# Substitutions in a nanobody directed at ribosomal protein uL1

The target was the large ribosomal subunit protein uL1 from Desulfurococcaceae.

Target sequence: MPAYTREALAEAIGKAIELGKGRRFKQSVEMIIVLRDVDVKGQAGKIREFVTLPKGRGKERSVCVVADGDLAAKAREAGAKLVLTSQDLQGINKKQAKKIAGQCDWILVRTDLMAVTGRVLGPALGPRGKAPVPLPASADIQGLIKRYANTVVARVKDQPQIMVAIGTEDMKPEDLADNALAVLSAIESKLPSGMGNIGKIVFKTTMGMPVEV

Starting nanobody (numbered sequentially, not by an antibody scheme): QVQLVESGGGLVQAGGSLRLSCAASRYYLRVQDVAWFRRAPGKEREFVAAIWAFDGSTYYADSVKGRFTISRDHAKNTVSLQMNSLRPEDTAVYYCAIIGPPYYNPTEENVYYWGQGTRVTVSA

Modelled complex:
């Protein structure tokens, strides 16, 4: 049965951080959910959930915006990494598109600009797995930039597991546990047997040794 | 599985107030994105209000804006919906839900877990 309480998760995370200490860079803390009794070629292999981490990611992702007019101005005020207008898109060549795709972790696009964005940036975004996110005209762009800056993708690839960064080693283990619970909630809701499909949960820093919960 | 339990429903006269509350059996609602939905007799379930864990911001359907307030009680690990100036058209079963993205105009497609519902009846 699931004993993945906040306290149990925080304890394992704290151990994982301690085991990973001594690196010259700030490490991510990774959560690995090993699944059981699932077929990755079936519906479980389609699991791909965006999860906004309730305590933040520690290393915010870069958020770029494609918009015109007032929305573009608001995006600049909100601190988007890059704001591109429809006019800017007209001047972007293949080399520039690759540069943009590399520096933007999330690309938020006003819905009416999706087609042109797809033509101009799509060839660079596709290979990097960075599909543009459509925005309605009424979007709260300030809130969305902050949320996407702290959003992770939890998905199944070719093995029955999910690997996702839940923050950084300088965050409190209790805050990282809250982030882990948000990821677990999203994933459990998409599993055919819920918690019954969770074989184990493991934490590690980028270069550290794993700790099983 | 996860159980969300609503309370505070009942019968109230138009112009009155009710406070609904939601608690969870397993997950900590203080770190979850939470919404209220409602279903009036003969109608589709519709979004009412949401509160986001990351920044504490709230979002309301136009039909309830200014009258309803969603809030979070960290100490009790609950989410509440204060409903003021109630109208007969607010009569519905109200459902608490844990939701996911997208973060604007939540729909049933955004719901990870549903509560069992609590009935609110507003008499003329």
């Amino acid at each position: 049965m699931p004993a993945y309480t906040r306290e149990a998760l925080a304890e394992a995370i704290g151990k994982a951080i301690e085991l990973g200490k001594g690196r010259r860079f700030k490490q991510s803390v990774e959560m690995i959910i090993v699944l059981r009794d699932v077929d990755v070629k079936g519906q479980a292999g389609k699991i791909r959930e965006f999860v906004t981490l309730p305590k933040g990611r520690g290393k915010e992702r870069s958020v770029c915006v494609v918009a015109d007019g007032d929305l573009a101005a608001k995006a600049r005020e909100a601190g988007a990494k890059l704001v591109l207008t429809s006019q800017d898109l007209q001047g972007i060549n293949k080399k520039q598109a690759k540069k943009i795709a590399g520096q933007c972790d999330w690309i938020l696009v006003r819905t009416d600009l999706m087609a042109v964005t797809g033509r101009v940036l799509g060839p660079a975004l596709g290979p990097r797995g960075k599909a543009p996110v459509p925005l309605p005209a009424s979007a709260d762009i300030q809130g969305l930039i902050k949320r996407y800056a702290n959003t992770v993708v939890a998905r199944v690839k070719d093995q029955p597991q999910i690997m996702v960064a839940i923050g950084t080693e300088d965050m409190k283990p209790e805050d990282l546990a809250d982030n882990a619970l948000a990821v677990l909630s999203a994933i459990e809701s998409k599993l055919p047997s819920g918690m019954g499909n969770i074989g184990k949960i493991v934490f590690k820093t980028t270069m550290g040794m794993p700790v099983e919960v | 599985q996860v159980q969300l339990v609503e309370s505070g429903g009942g019968l109230v006269q138009a112009g009155g107030s009710l406070r609904l509350s939601c608690a969870a059996s397993r997950y900590y609602l203080r770190v979850q994105d939470v919404a209220w939905f409602r279903r009036a007799p003969g109608k589709e379930r519709e979004f009412v209000a949401a509160i986001w864990a990351f920044d504490g911001s709230t979002y309301y359907a136009d039909s309830v804006k200014g009258r309803f307030t969603i809030s979070r009680d960290h100490a009790k690990n609950t989410v509440s919906l204060q409903m003021n100036s109630l109208r007969p058209e607010d009569t519905a079963v109200y459902y608490c839900a844990i939701i996911g993205p997208p973060y604007y105009n939540p729909t049933e497609e955004n719901v990870y877990y549903w509560g069992q519902g609590t009935r609110v009846t507003v008499s003329a």

All structures and changes in binding described here came from computation, and none was measured.

## 1. F54A/Y113T

The mutant F54A/Y113T was expected to be a far weaker binder than the starting design, which served as the template. In the template, Phe54 of CDR2 lay against target Thr52, Pro54, Gly56, Lys146, Arg147 and Asn150. Tyr113 of CDR3 hydrogen-bonded to target Glu188 and the backbone of Ser189, and also rested on that serine. With both rings gone, the nanobody could not be placed reliably, and the effects of the two substitutions could not be separated.

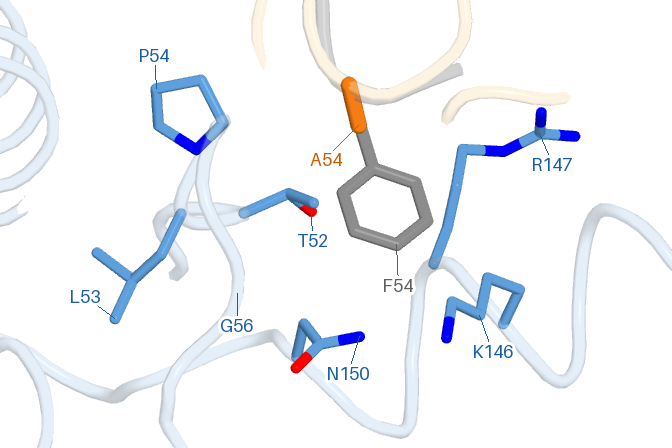
F54A, with the old side chain in gray, the new one in orange, and target residues including Pro54, Lys146 and Arg147 in blue. Each close-up shows one of several predicted models, with close polar atoms joined by dashes; the text goes by what most predictions agree on, which may be fewer bonds.

## 2. Q32Y/Y112D

Q32Y/Y112D was strongly disfavored by the calculation. Gln32 of CDR1 had only grazed target Leu181, Ala182 and Ser185, while Tyr112 of CDR3 had hydrogen-bonded to target Glu49 and packed against Ala186, Ser189 and Lys190. No dependable model of the new complex emerged. An aspartate may have been repelled by Glu49, although crowding from the larger Tyr32 was also possible.

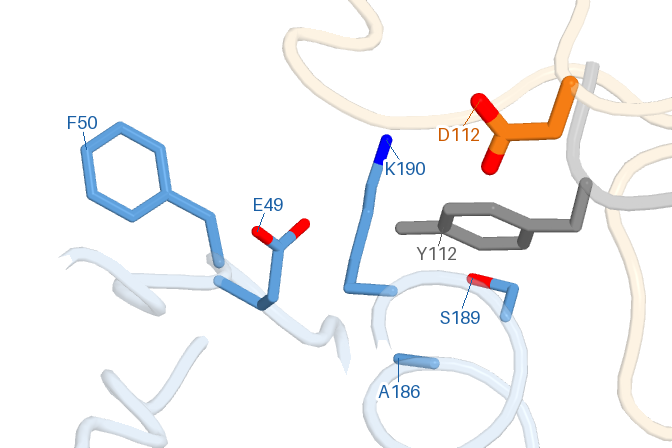
Y112D beside target Glu49, Phe50, Ala186, Ser189 and Lys190.

## 3. F54V

On its own, F54V was predicted to be highly deleterious. Valine kept this CDR2 position hydrophobic, yet the binding arrangement became uncertain. A short, branched side chain probably could not span the surface that the phenyl ring had covered, from target Pro54 across to Lys146 and Arg147.

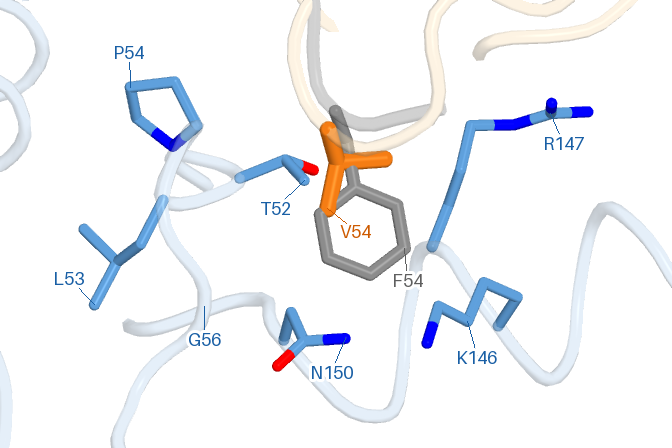
F54V among target Thr52, Pro54, Gly56, Lys146, Arg147 and Asn150.

## 4. Y104W/Y113Q

The predicted effect of Y104W/Y113Q, both in CDR3, was large and negative. Tyr104 had hydrogen-bonded to the backbone of target Pro134 and touched Pro136 and Leu144. Tryptophan lost that bond but covered more surface, from Val133 through Pro136 as well as Leu144. Gln113 merely brushed target Ser185, Glu188 and Ser189, without the tyrosine's hydrogen bonds.

Nearby, binder Tyr103 gained a hydrogen bond to target Thr151, while binder Tyr112 traded its bond to Glu49 for one to the Phe50 backbone and left Ser189. The broader packing at position 104 apparently did not make up for the losses.

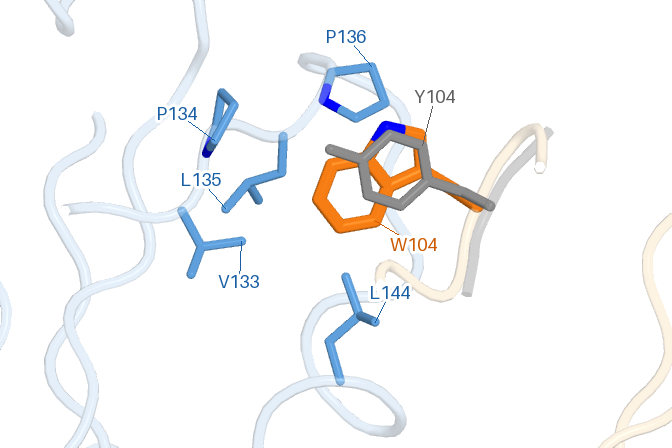
Y104W against target Val133, Pro134, Leu135, Pro136 and Leu144.

## 5. Y113L

Y113L alone was predicted to be very harmful. Leucine had neither the flat ring that had rested on target Ser189 nor the hydroxyl suited to bonding with Glu188. The mutant's own contacts could not be established, but the result suggested that hydrophobic bulk was not enough beside this polar stretch of helix.

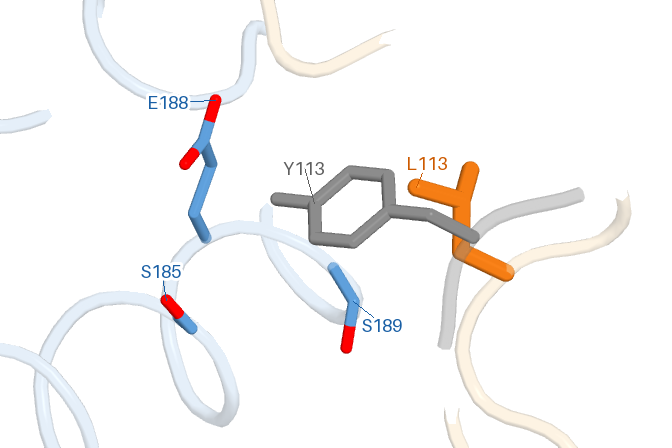
Y113L next to target Ser185, Glu188 and Ser189.

## 6. Y104M/Y112L

A much weaker binder was expected from Y104M/Y112L. Both CDR3 tyrosines had combined packing with hydrogen bonding, Tyr104 to the backbone of target Pro134 and Tyr112 to target Glu49. Neither new side chain could donate such a bond, which may have mattered. The complex was too uncertain to interpret, and either substitution could have been responsible.

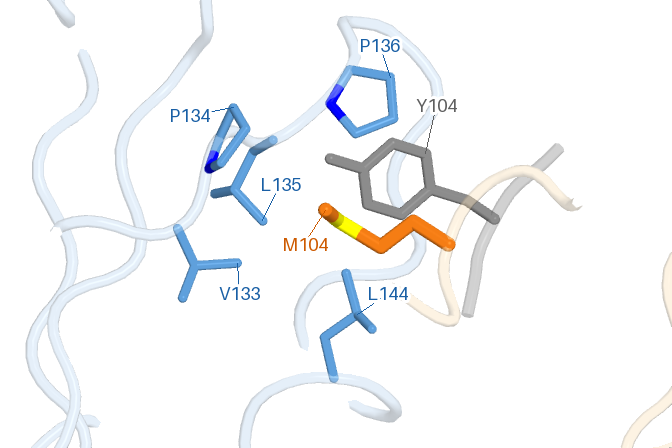
Y104M near target Val133, Pro134, Pro136 and Leu144.

## 7. R30L/F54T

The calculation heavily disfavored R30L/F54T. Arg30 of CDR1 had occupied a mixed environment, forming a salt bridge with target Asp178 while lying near the positive charges of target Arg6 and Lys55. Leucine removed attraction and repulsion alike, and threonine removed the ring at binder position 54. No reliable pose resulted. Given F54V, the missing ring was a plausible cause, leaving the role of Arg30 open.

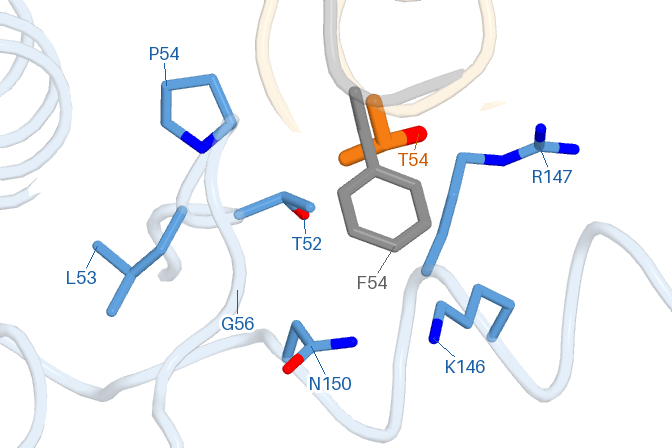
F54T with target Thr52, Pro54, Lys146, Arg147 and Asn150.

## 8. F54G

F54G had a strongly negative predicted effect. Glycine left no side chain to sit between target Pro54 and the helix carrying Arg147, and the nanobody found no convincing position on the target. Greater flexibility in CDR2 may have added to the cost of the lost packing.

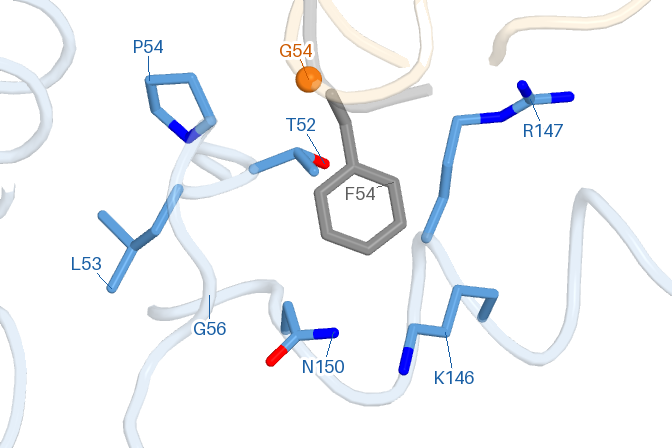
F54G facing target Pro54, Gly56, Lys146 and Arg147.

## 9. F54T

As a single substitution, F54T was predicted to be severely deleterious. The bound geometry was again unresolved, so R30L had not been needed for the kind of drop seen in mutant 7. Threonine is about the size of valine, and its hydroxyl evidently offered no substitute for a broad aromatic face, even near the polar target residues Thr52 and Asn150.

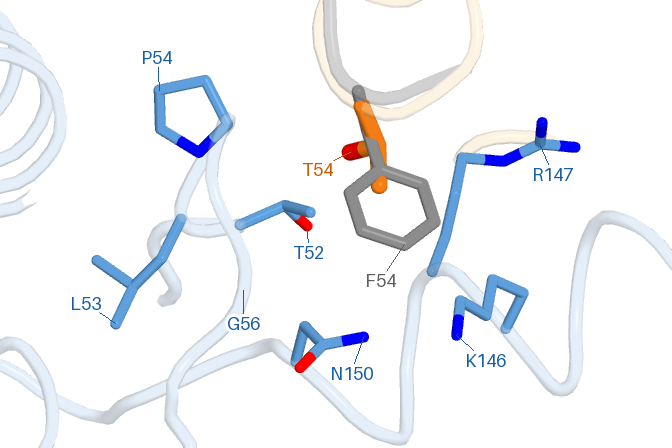
F54T surrounded by target Thr52, Leu53, Pro54, Arg147 and Asn150.

## 10. V31I/P102A

V31I/P102A was predicted to be beneficial, and this mutant became the template. Val31 of CDR1 had packed against target Pro54 and Asp178. Isoleucine, larger by one carbon, kept those contacts and also reached Leu181. Position 102 in CDR3 had no lasting contact with the target as either proline or alanine.

The gain came despite the loss of hydrogen bonds from binder Tyr104 to the Pro134 backbone and from binder Tyr113 to Glu188. Fuller hydrophobic packing by Ile31 was a reasonable explanation, but removing the proline could also have let CDR3 settle differently.

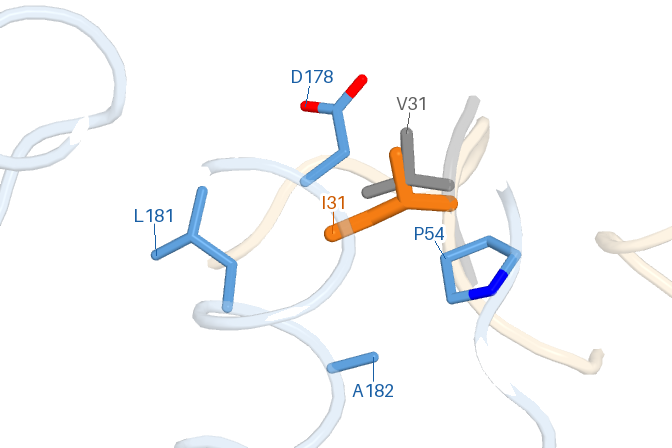
V31I beside target Pro54, Asp178, Leu181 and Ala182.

## 11. F54S/Y112L

Relative to the new template, F54S/Y112L was expected to be a far weaker binder. Serine took away the CDR2 ring beside target Pro54 and Arg147, while leucine could not reproduce the hydrogen bond from Tyr112 to target Glu49. There was no trustworthy structure to inspect. The result matched those for other small residues at position 54, and so revealed little about Leu112.

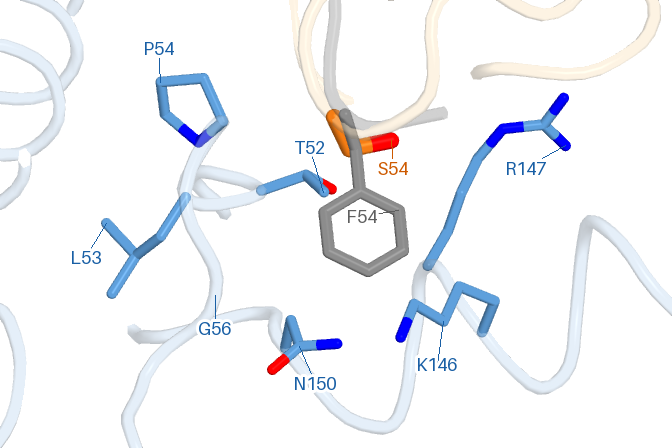
F54S near target Pro54, Gly56, Lys146, Arg147 and Asn150.

## 12. W52M/Y113R

W52M/Y113R was predicted to be harmful. Met52 in CDR2 still leaned on target Arg147, as tryptophan had, but binder Asp55 lost its salt bridge and Ser57 its hydrogen bond to that arginine. In this template, Tyr113 had packed on target Ser189 and bonded to the backbone of Ser185 and Ser189. Arg113 instead formed a salt bridge with Glu188, against which binder Tyr27 no longer packed. The new charge pair seemingly did not repay the disruption at the two sites.

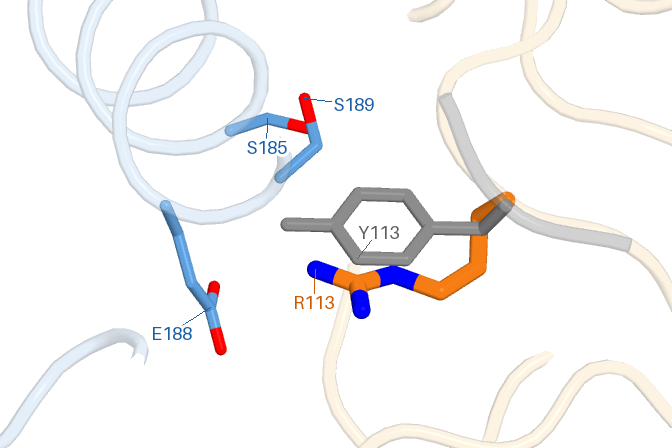
Y113R alongside target Ser185, Glu188 and Ser189.

## 13. Y103K/Y113D

For Y103K/Y113D, the predicted effect was sharply negative. Tyr103 of CDR3, which had touched target Arg147 in the starting design, lay against Val133 and Tyr148 in this template. Lysine would have brought a charge to that largely nonpolar patch, and Asp113 would have faced the like charge of target Glu188. Both explanations remained conjecture, because the mutant could not be positioned with confidence.

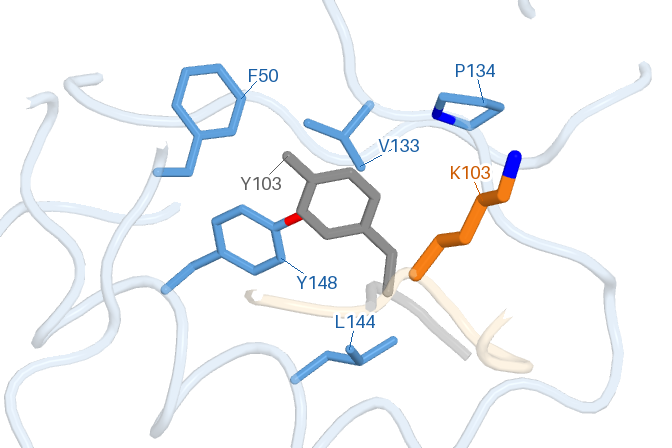
Y103K among target Phe50, Val133, Pro134, Leu144 and Tyr148.

## 14. Y112R

Y112R was expected to give a far stronger binder, and it joined V31I/P102A in the template. The tyrosine's hydrogen bond to target Glu49 became a salt bridge, and Arg112 also bonded to the backbone of Phe50. It kept contact with Ala186 while giving up Ser189 and Lys190. Elsewhere, binder Tyr104 gained packing against target Ser138.

Here the improvement could be assigned to one substitution. Arginine probably suited the site because its long side chain could lie over Ala186 and present a positive, hydrogen-donating group to both a carboxylate and the adjacent backbone.

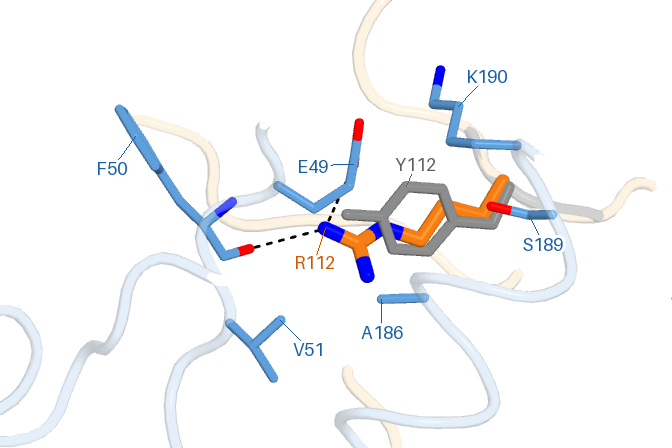
Y112R with target Glu49, Phe50, Ala186, Ser189 and Lys190.

## 15. Y103P/Y104G

The calculation favored Y103P/Y104G, and both substitutions were carried into the template. Pro103 packed against target Val133 and Pro134, as Tyr103 had by this stage. Tyr104 had contacted target Pro136, Ser138 and Ala139 and hydrogen-bonded to Ser138, whereas glycine scarcely reached Pro136. Binder Tyr113 gained packing on target Ser185.

These contacts did not readily explain the gain. The proline and glycine may have formed a more suitable CDR3 turn, but neither was tested alone.

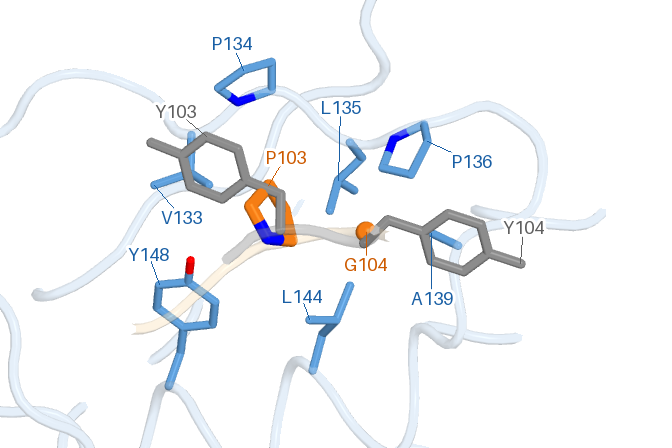
Y103P/Y104G opposite target Val133, Pro134, Pro136 and Ala139.

## 16. D55Q/Y113D

D55Q/Y113D was predicted to be deleterious. Asp55 of CDR2 had packed against target Arg147 and formed a salt bridge with it, while the neutral glutamine only skimmed Lys146. Binder Ser57 and Tyr59 also lost their hydrogen bonds to Arg147, although the backbone of binder Ala102 gained one.

Asp113 kept just a glancing contact with target Ser189 in place of the tyrosine's packing and backbone bonds, and binder Tyr28 came away from target Leu181. Both patches lost interactions, so either substitution may have contributed.

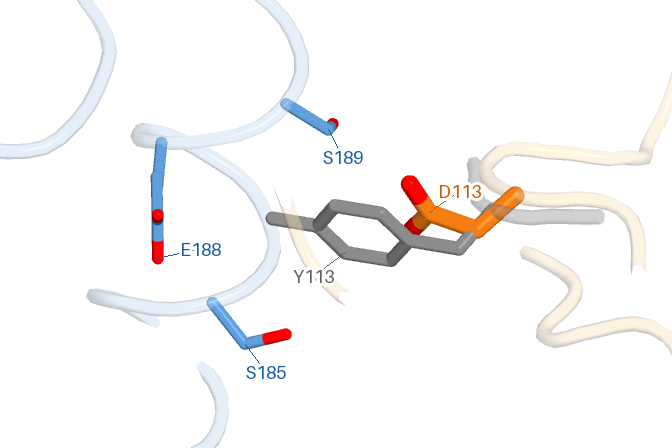
Y113D close to target Ser185, Glu188 and Ser189.

## 17. A53L/P101M

The mutant A53L/P101M was expected to be a weaker binder than the template. Leu53 in CDR2 touched target Pro54 just as alanine had, gaining no new partner. In CDR3, Pro101 had rested on target Phe50, whereas methionine lay against Arg147 and Tyr148. Binder Asp55 lost its packing and salt bridge with Arg147, and binder Tyr28 lost contact with target Arg6. Methionine may have disturbed the interactions around Arg147, though the extra bulk of Leu53 could also have shifted CDR2.

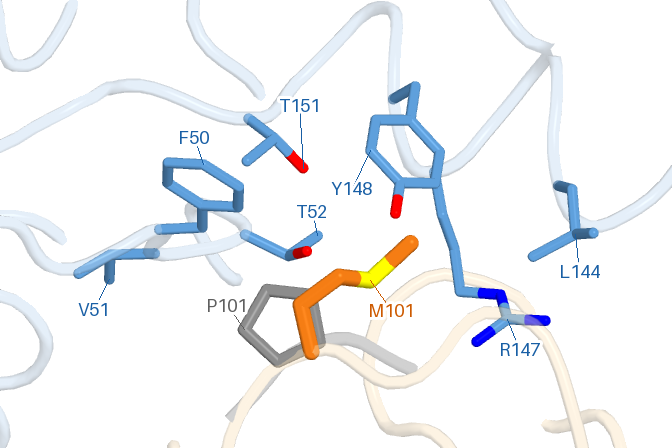
P101M amid target Phe50, Leu144, Arg147, Tyr148 and Thr151.

## 18. Y27G/R30S

Y27G/R30S, both in CDR1, was predicted to be roughly neutral, and the template was retained. Tyr27 had lain along target Leu181, Leu184, Ser185 and Glu188 and hydrogen-bonded to the glutamate. Arg30 had paired with target Asp178 while sitting near Arg6. Neither replacement held a steady contact. Binder Tyr59 gained packing on target Arg147, while binder Pro103 and Tyr113 lost theirs on Pro134 and Ser185, respectively.

Relief of the repulsion from Arg6 may have offset some losses, but the contacts alone did not account for so little change.

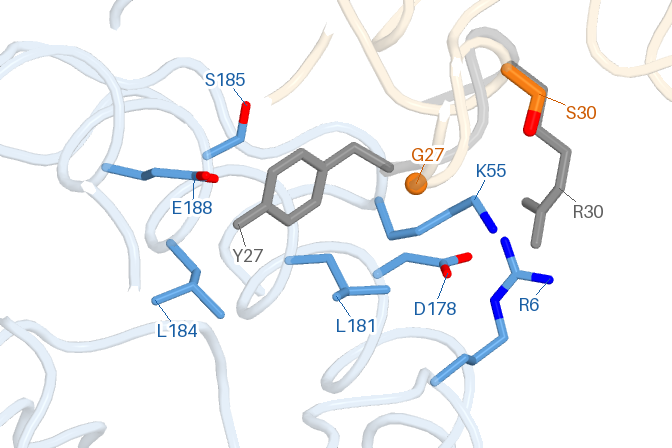
Y27G/R30S with target Arg6, Asp178, Leu181, Ser185 and Glu188.

## The final design and what the predictions favor

The best design overall was mutant 15, carrying V31I/P102A/Y103P/Y104G/Y112R. It was expected to be a far stronger binder than the starting nanobody, and its interface was modelled with confidence.

Final sequence: QVQLVESGGGLVQAGGSLRLSCAASRYYLRIQDVAWFRRAPGKEREFVAAIWAFDGSTYYADSVKGRFTISRDHAKNTVSLQMNSLRPEDTAVYYCAIIGPAPGNPTEENVRYWGQGTRVTVSA

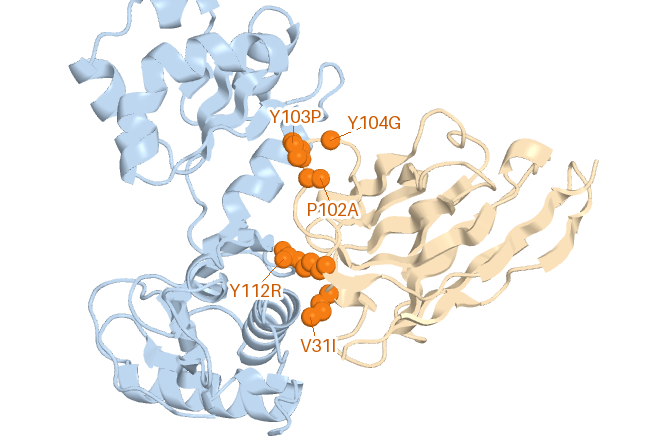
The whole final complex, with the target in pale blue, the binder in pale orange and the side chains that differ from the start as orange spheres.

The predictions most clearly favored three binder residues. Arg112 supplied a long, positive side chain for target Glu49 and the Phe50 backbone. Phe54 supplied a broad aromatic face beside target Gly56, Lys146, Arg147 and Asn150. Tyr113 combined packing with hydrogen bonding at target Ser185 and Ser189.

Evidence from paired substitutions was less direct. It supported keeping binder Trp52, Asp55, Ser57 and Tyr59 around target Arg147, where they provided packing, a negative charge and hydrogen bonds. It also favored a hydrophobic Ile31 reaching target Leu181, a small Ala53, and a compact CDR3 stretch of Pro101, Ala102, Pro103 and Gly104. Binder Tyr27 and Arg30, despite their contacts, could be replaced together at little predicted cost.

The changes to avoid, by these predictions, were small residues at position 54, whether polar or hydrophobic, and replacement of Tyr113, even by an arginine able to pair with target Glu188. Mutants with aspartate or leucine at position 112, or with a broken salt bridge between binder Asp55 and target Arg147, were also disfavored, although each of them carried two substitutions.